# Shaping an antibody against a DUF86 protein

A lone tryptophan stands out in this largely helical, acid-rich site on a DUF86 domain-containing protein from Oceanospirillales. The binder facing it is an antibody Fv.

Target sequence: MTSTTILEATEKLDQFIHVLDDLYWESSQMEHKDILHNLARNLTDELIELHKVSIQDGHFKYEPISEQLRTISPQLAWLGDNLSMVARRTRTFSDAQPMVREIQMLIN

Starting design: VH: EVQLVESGGGLVQPKGSLKLSCAASGFKVNKLAANWVRQAPGKGLEWVARILSKGLNYVTYYADSVKDRFTISRDDSQSMLYLQMNNLKTEDTAMYYCVRLLFPYWGQGTSVTVSS VL: DIQMTQSPASLSASVGETVTITCRASGNLYKLLAWFQQKQGKSPQLLVYNANKLLDGVPSRFSGSGSGTQYSLKINSLQPEDFGSYYCQHMFGRSKTFGGGTKLEIK

Predicted starting complex, target first:
């Protein structure tokens, strides 16, 4: 497994949060929207913590900062298993599918 | 330290065009989404446009008020963000801000005045 | 798009007073709401994110609260440097909409 840098993690979190925006617009069920909001909130918290890290340190290995971040693992797993019900566009599905896995690996 | 510097503002006539630039230093901008936000004199903040990173195929989003008149673009090799503004109207008069990484990084703004 | 209604539009207060600014949304924000401060002639600066989380370096006299469709920014014991304009922003969705702003002026 290749070590992920802080800069790479910042990129992946930024990208996934924007994919969550598309998934939110495409989902029709409130239970799905609740999950997407919870993921977005916790990942945004982590992203803002990463912005506090010195830019000079961006090449160091990423380690999760927010303690509550791991609490979203079940919702990420659910999203991965149910992505075809949430994403209405092929592009959104194609973008989201590998990113769910990448984020699961980042936070574990 | 992260710095964002906007440029290219000025006085322009209605129906004219102007291209704004934002130079970033201190981090690689090709990895992150980027936004333009504007503020008309004495008014509030209005989000204008967003462009996603290369990893999301540079997908763009626009406010309804500027759609089909403004084009956001980026040059990752030069760490530049652009806003091409066409068919300008007096209501486009504002300070234009470059915004990165959601919220904590704002430039100082560049002023655009659209008047006869 | 979610509509954001911020109140009051303007507010006069004295140094040492406590003020509260509110932001009401047309739909549930799930605490994905930010507060910004803008001093005259300056760029906006983030104070609060995710409804109640204070950015490092922001004085503890600022606090954010709320859930659902109703959110507040409270400023305890106003200082001279706190006067300016305040904006709420929905942090999620394609349109990152801002509230209309609150101008906080010295009485």
């Amino acid at each position: 497994m290749t070590s992920t840098t802080i800069l790479e993690a910042t990129e992946k979190l930024d990208q996934f949060i924007h994919v969550l925006d598309d998934l939110y617009w495409e989902s029709s069920q409130m239970e799905h929207k609740d999950i997407l909001h919870n993921l977005a909130r916790n990942l945004t918290d982590e992203l803002i913590e990463l912005h506090k890290v010195s830019i000079q340190d961006g090449h160091f290995k990423y380690e999760p900062i927010s303690e509550q971040l791991r609490t979203i693992s079940p919702q990420l797993a659910w999203l991965g298993d149910n992505l075809s019900m949430v994403a209405r566009r092929t592009r959104t599905f194609s973008d989201a599918q590998p990113m769910v896995r990448e984020i699961q690996m980042l936070i574990n | 330290e992260v710095q964002l510097v906007e440029s290219g503002g000025g006085l322009v006539q209605p129906k004219g065009s102007l291209k704004l630039s934002c130079a970033a230093s201190g981090f690689k901008v090709n990895k992150l989404a980027a936004n333009w936000v504007r503020q008309a004199p004495g008014k509030g903040l209005e989000w204008v446009a967003r462009i996603l990173s290369k990893g999301l195929n540079y997908v763009t989003y626009y406010a309804d008020s500027v759609k089909d008149r403004f084009t956001i673009s980026r040059d990752d090799s030069q760490s530049m963000l652009y806003l091409q503004m066409n068919n300008l109207k007096t209501e486009d008069t504002a300070m234009y801000y470059c915004v990165r990484l959601l919220f904590p990084y704002w430039g100082q703004g560049t002023s655009v005045t659209v008047s006869s | 798009d979610i509509q954001m209604t911020q109140s009051p539009a303007s507010l006069s207060a004295s140094v040492g007073e406590t003020v509260t600014i509110t932001c009401r949304a047309s739909g549930n924000l799930y605490k994905l709401l930010a507060w910004f401060q803008q001093k005259q002639g300056k760029s906006p600066q983030l104070l609060v994110y995710n409804a109640n989380k204070l950015l490092d370096g922001v004085p503890s006299r600022f606090s954010g609260s709320g859930s659902g469709t109703q959110y507040s920014l409270k400023i305890n014991s106003l200082q001279p440097e706190d006067f300016g304009s305040y904006y709420c922003q929905h942090m999620f969705g394609r349109s990152k909409t801002f509230g209309g702003g609150t101008k906080l002026e010295i009485k």

All structures and effects on binding here are a model's predictions, plausible but unmeasured. Numbering is sequential along each chain. Binder residues are marked heavy-chain or light-chain, and unmarked numbered residues are the target's. Each variant is compared with the parent sequence, the best design so far, and its swaps are carried forward only where stated.

## Heavy-chain L101R + Y105H

What do arginine and histidine bring to CDR-H3? Predicted binding is weaker. The arginine gains a salt bridge to Asp21, but the histidine loses the tyrosine's packing and hydrogen bond to His51, which may outweigh that gain.

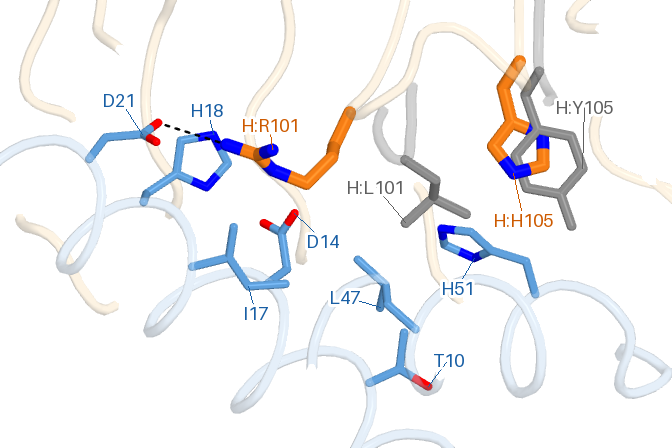
Heavy-chain L101R + Y105H near Asp21 and His51, with old side chains gray, new ones orange and target residues blue. Each close-up shows one of several predicted models, with close polar atoms joined by dashes; the text follows the consensus of the predictions, so the two can differ.

## Heavy-chain F27L + light-chain R94Y

Can CDR-H1 give up a ring while CDR-L3 gains one? The variant scores far below the parent sequence. Leucine only grazes Ile55, where phenylalanine packed, and tyrosine gives up arginine's salt bridge to Asp22 and most of its contact with Trp25.

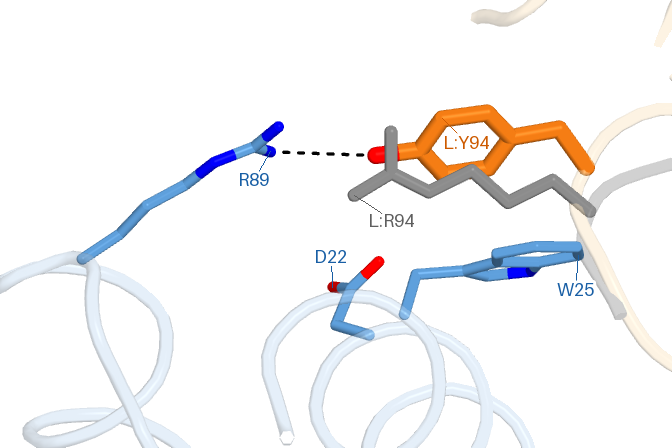
Light-chain R94Y beside Asp22, Trp25 and Arg89.

## Light-chain D56I + F92I

How does isoleucine fare in CDR-L2 and CDR-L3? The pair is predicted to weaken binding greatly. The aspartate's salt bridge to Lys52 disappears, as does the phenylalanine's packing against Leu20, Asp21, Tyr24, His37 and Ala40. The pose shifts, suggesting that the ring helps seat the antibody.

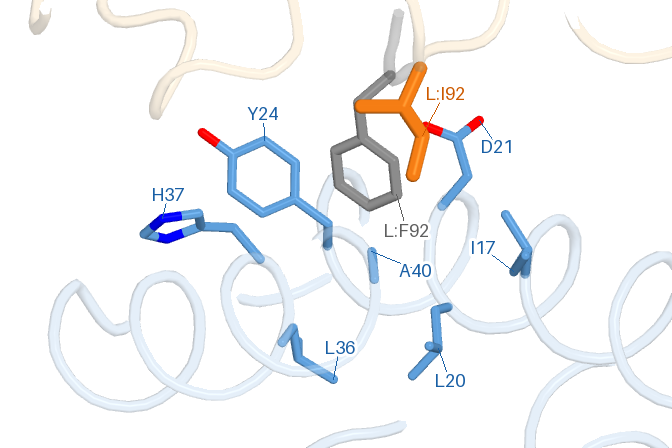
Light-chain F92I among Leu20, Tyr24, His37 and Ala40.

## Light-chain L32I + G93I

What if isoleucine replaces a CDR-L1 leucine and a CDR-L3 glycine? A much weaker binder is expected. The first swap preserves contact with His37, Ala40 and Arg41. The second reaches Tyr24 and Trp25, while its backbone hydrogen bond to Asp21 passes to light-chain Arg94. These contacts hardly explain the drop.

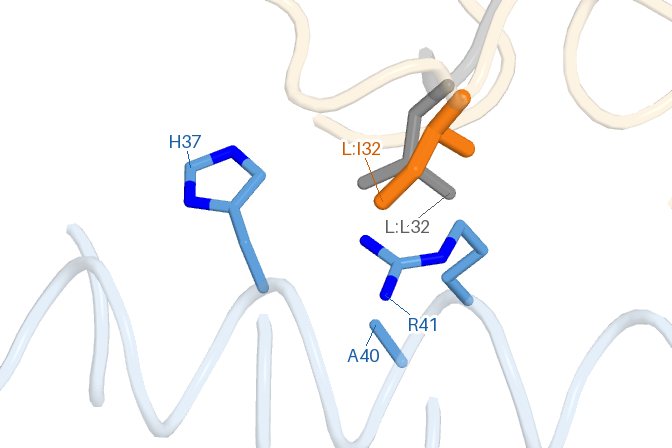
Light-chain L32I against His37, Ala40 and Arg41.

## Heavy-chain S53I + light-chain Y30V

Can branched hydrocarbons replace hydroxyl-bearing residues in CDR-H2 and CDR-L1? They come out far behind in the prediction. Neither can reproduce the old side-chain hydrogen bonds, serine's to Gln15 and tyrosine's to Asp34. Heavy-chain Ala33 also loses its backbone bond to Asp14.

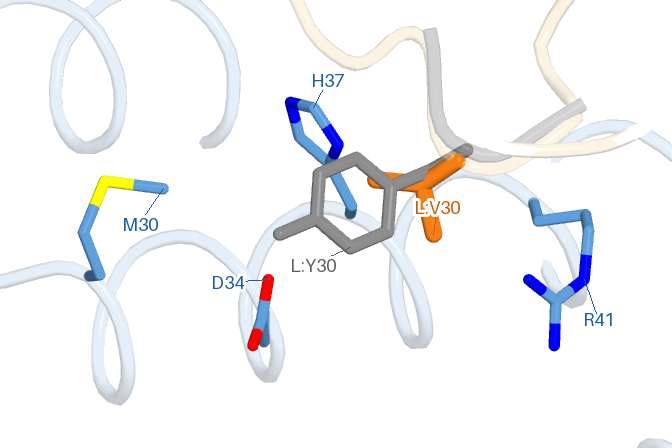
Light-chain Y30V near Asp34, His37 and Arg41.

## Light-chain Y30I + Y49L

What happens when tyrosines in CDR-L1 and the framework turn aliphatic? Predicted binding weakens. Both replacements still touch the target, but the hydroxyl bonds to Asp34 and Asp45 are gone. Asp45 gains a hydrogen bond from light-chain Asn50 and loses its salt bridge to light-chain Lys53.

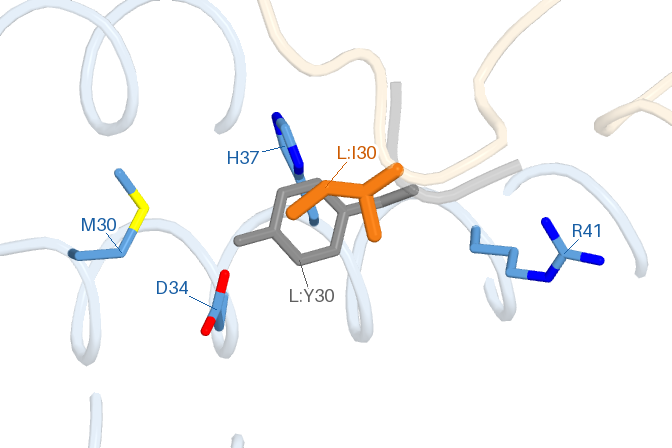
Light-chain Y30I beside Asp34 and His37.

## Heavy-chain S53G + light-chain Y30K

How about glycine in CDR-H2 and lysine in CDR-L1? Predicted binding is essentially unchanged, and the parent sequence stays. Glycine drops the bond to Gln15, while lysine replaces tyrosine's hydrogen bond to Asp34 with a salt bridge. A polar link there may matter more than the ring.

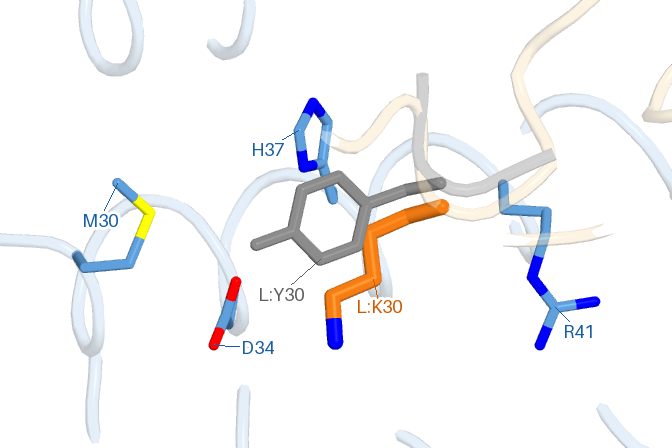
Light-chain Y30K with Asp34 and His37.

## Heavy-chain L32F + A33I + light-chain Y30R

Does extra bulk in CDR-H1 combine with arginine in CDR-L1? This variant is expected to be a far weaker binder. It cannot be placed reliably, so its contacts are unknown. Crowding near Asp14 and His18, which the original leucine and alanine touch, is one possibility.

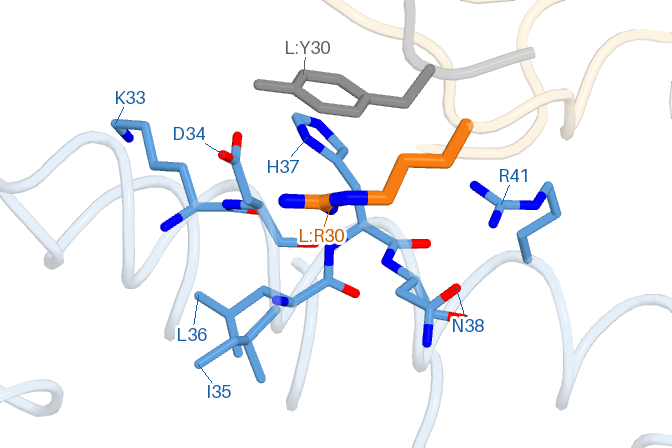
Light-chain Y30R near Asp34 and His37, with the variant laid onto the parent sequence's pose.

## Heavy-chain K28Y + G55Q + light-chain N50E

What follows from tyrosine in CDR-H1, glutamine in CDR-H2 and glutamate in CDR-L2? The variant scores below the parent sequence. Tyrosine hydrogen-bonds to His51 and glutamine to Gln15, but glutamate loses asparagine's bond to the Arg41 backbone. It also sits near Asp45, where repulsion may offset the gains.

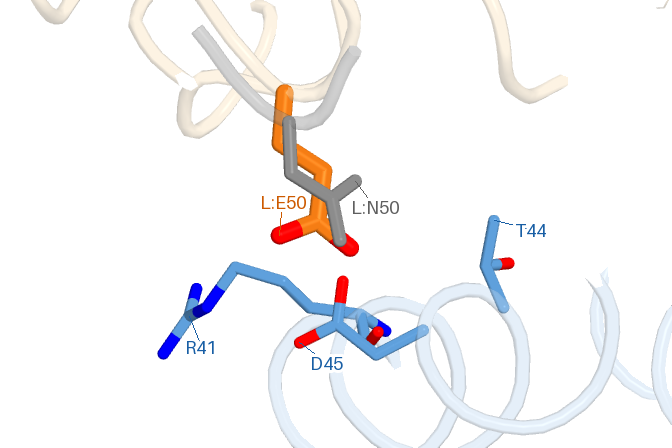
Light-chain N50E near Arg41, Thr44 and Asp45.

## Heavy-chain L32G + light-chain F92L

Do smaller residues suit CDR-H1 and CDR-L3? Predicted binding is much weaker. Glycine scarcely reaches Asp14, and the new leucine touches Ile17 and Asp21 but misses Leu20, Tyr24, His37 and Ala40. That patch again seems to prefer a broad ring.

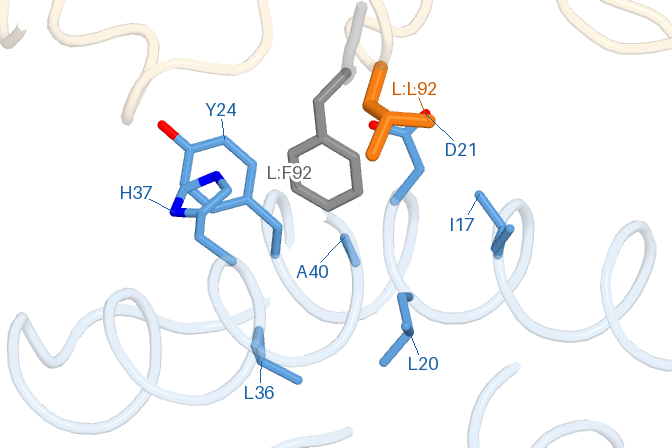
Light-chain F92L among Ile17, Asp21, Tyr24 and His37.

## Heavy-chain K31R + L52N

What do arginine in CDR-H1 and asparagine in CDR-H2 change? They are predicted to strengthen binding, and both enter the parent sequence. Arginine forms a salt bridge with Glu11, which lysine merely touched. Asparagine eases away from His18, and heavy-chain Arg50 gains a salt bridge to Asp21. Better charge pairing is a plausible cause, though neither swap is tested alone.

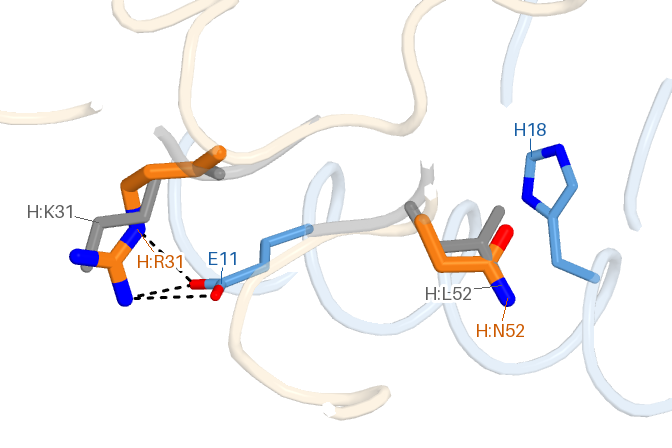
Heavy-chain K31R + L52N beside Glu11 and His18.

## Light-chain Y30F + L32A

How does CDR-L1 respond to removing a hydroxyl and shortening a leucine? It comes out far behind in the prediction. Phenylalanine touches more of the target, including Tyr24 and Met30, yet cannot hydrogen-bond to Asp34. Alanine surrenders nearly all the packing against His37, Ala40 and Arg41.

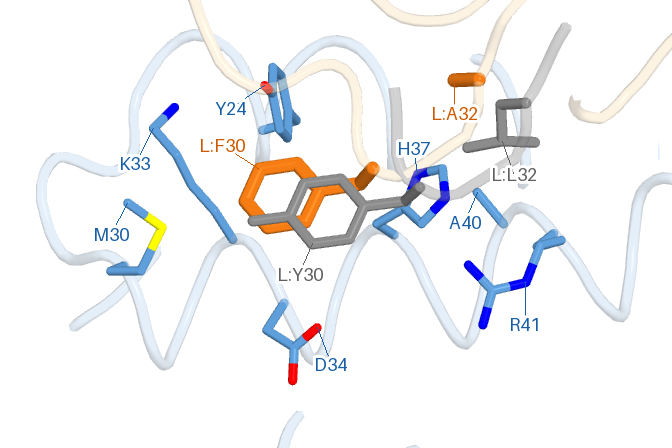
Light-chain Y30F + L32A near Asp34, His37, Ala40 and Arg41.

## Heavy-chain L32N + R50K

Do asparagine in CDR-H1 and lysine in CDR-H2 suit the nearby acids? A much weaker binder is expected. Asparagine adds a hydrogen bond to Asp14, while lysine keeps the Asp21 salt bridge and bonds to His18, so the contacts leave this result unexplained.

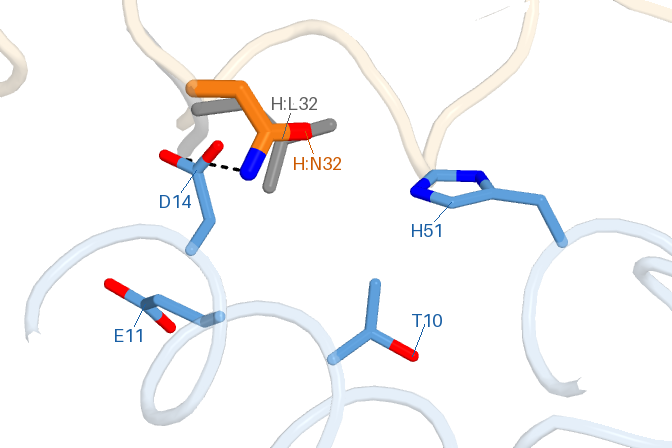
Heavy-chain L32N near Thr10, Glu11 and Asp14.

## Heavy-chain L32I + L56I + F103D

What if leucines in CDR-H1 and CDR-H2 become isoleucines and CDR-H3 gains an acid? The variant scores far below the parent sequence. The first isoleucine only brushes Asp14, the second loses Asp95 and Met99, and aspartate abandons phenylalanine's contact with His51. Heavy-chain Phe27 also loses its packing, suggesting a broadly looser fit.

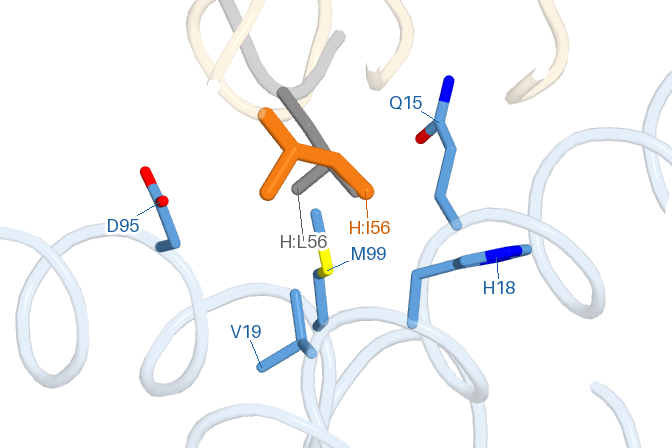
Heavy-chain L56I with Gln15, Val19, Asp95 and Met99.

## Heavy-chain A33N + light-chain Y49Q

How do amides fare in CDR-H1 and the light-chain framework? They are predicted to weaken binding sharply. Asparagine bonds to His18 but loses alanine's backbone bond to Asp14. Glutamine keeps tyrosine's contact with Ile48 but lets go of Asp45.

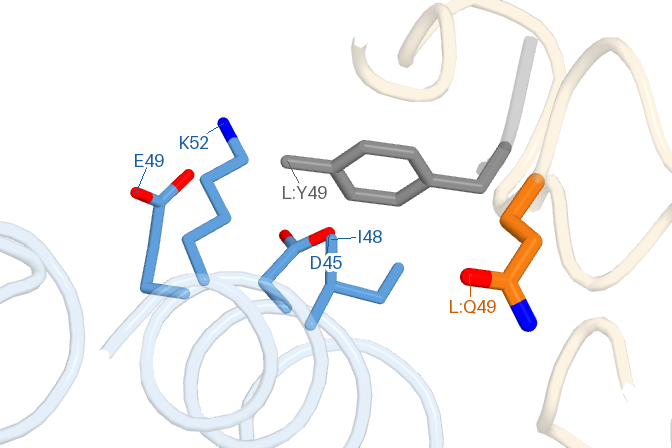
Light-chain Y49Q beside Asp45 and Ile48.

## Heavy-chain S53T + light-chain N50Q + R94K

What comes of conservative swaps in CDR-H2, CDR-L2 and CDR-L3? Predicted binding is far weaker. The original serine lies by Gln15, the asparagine bonds to the Arg41 backbone and the arginine pairs with Asp22. No trustworthy arrangement emerges for the variant, so the cause stays open.

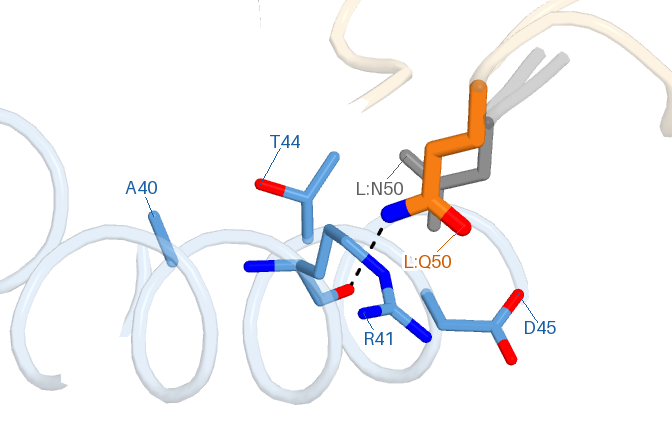
Light-chain N50Q near Arg41, Thr44 and Asp45.

## Heavy-chain L101F + P104V + light-chain L29I

What does reshaping nonpolar residues in CDR-H3 and CDR-L1 do? The variant comes out ahead in the prediction and becomes the parent sequence. Where leucine had no lasting contact, phenylalanine meets Thr10, Leu47, Leu50 and His51. Valine rests against Ile48 and His51, whereas proline only skimmed His51. The light-chain position still just grazes His37, so fuller CDR-H3 packing is the likeliest explanation, though no swap is isolated.

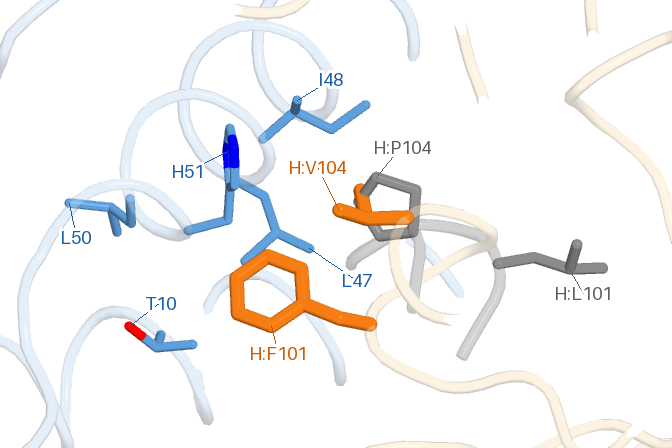
Heavy-chain L101F + P104V near Thr10, Leu47, Ile48, Leu50 and His51, with the old binder laid onto the new pose.

## What this target wants

The best design carries heavy-chain K31R + L52N + L101F + P104V and light-chain L29I, and is expected to be a much stronger binder than the start.

Final design: VH: EVQLVESGGGLVQPKGSLKLSCAASGFKVNRLAANWVRQAPGKGLEWVARINSKGLNYVTYYADSVKDRFTISRDDSQSMLYLQMNNLKTEDTAMYYCVRFLFVYWGQGTSVTVSS VL: DIQMTQSPASLSASVGETVTITCRASGNIYKLLAWFQQKQGKSPQLLVYNANKLLDGVPSRFSGSGSGTQYSLKINSLQPEDFGSYYCQHMFGRSKTFGGGTKLEIK

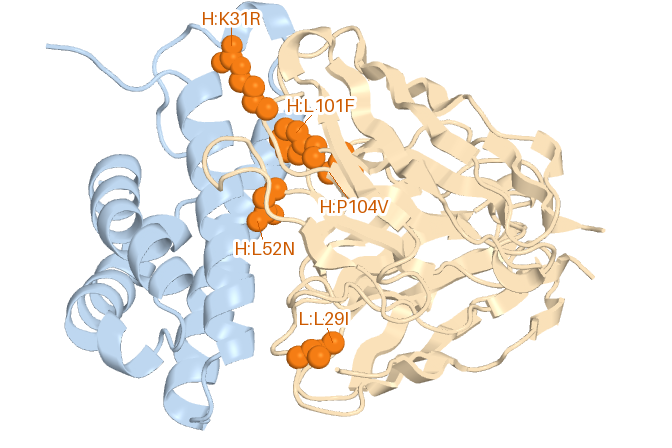
The final complex, with the target pale blue, the binder pale orange and side chains that differ from the start as orange spheres.

The predictions favor aromatic packing on the target's nonpolar patches: light-chain Phe92 by Leu20 and Tyr24, and heavy-chain Phe101, together with heavy-chain Val104, along Leu47 to His51. They also favor keeping leucine at position 32 of both chains and at heavy-chain position 56, and tyrosine at heavy-chain position 105.

Around that packing, they favor cations or hydrogen-bond donors facing the acids. Heavy-chain Arg31 meets Glu11, the backbone of heavy-chain Ala33 meets Asp14, and heavy-chain Arg50 and light-chain Lys96 share Asp21. Light-chain Tyr49 bonds to Asp45, and light-chain Tyr30 to Asp34, where lysine may also serve.

Because every variant combines swaps, these preferences remain inferences. The predictions argue against shrinking well-packed side chains, stripping acids of their polar partners, placing a negative charge beside Asp45, and assuming that a chemically similar residue will fit the same way.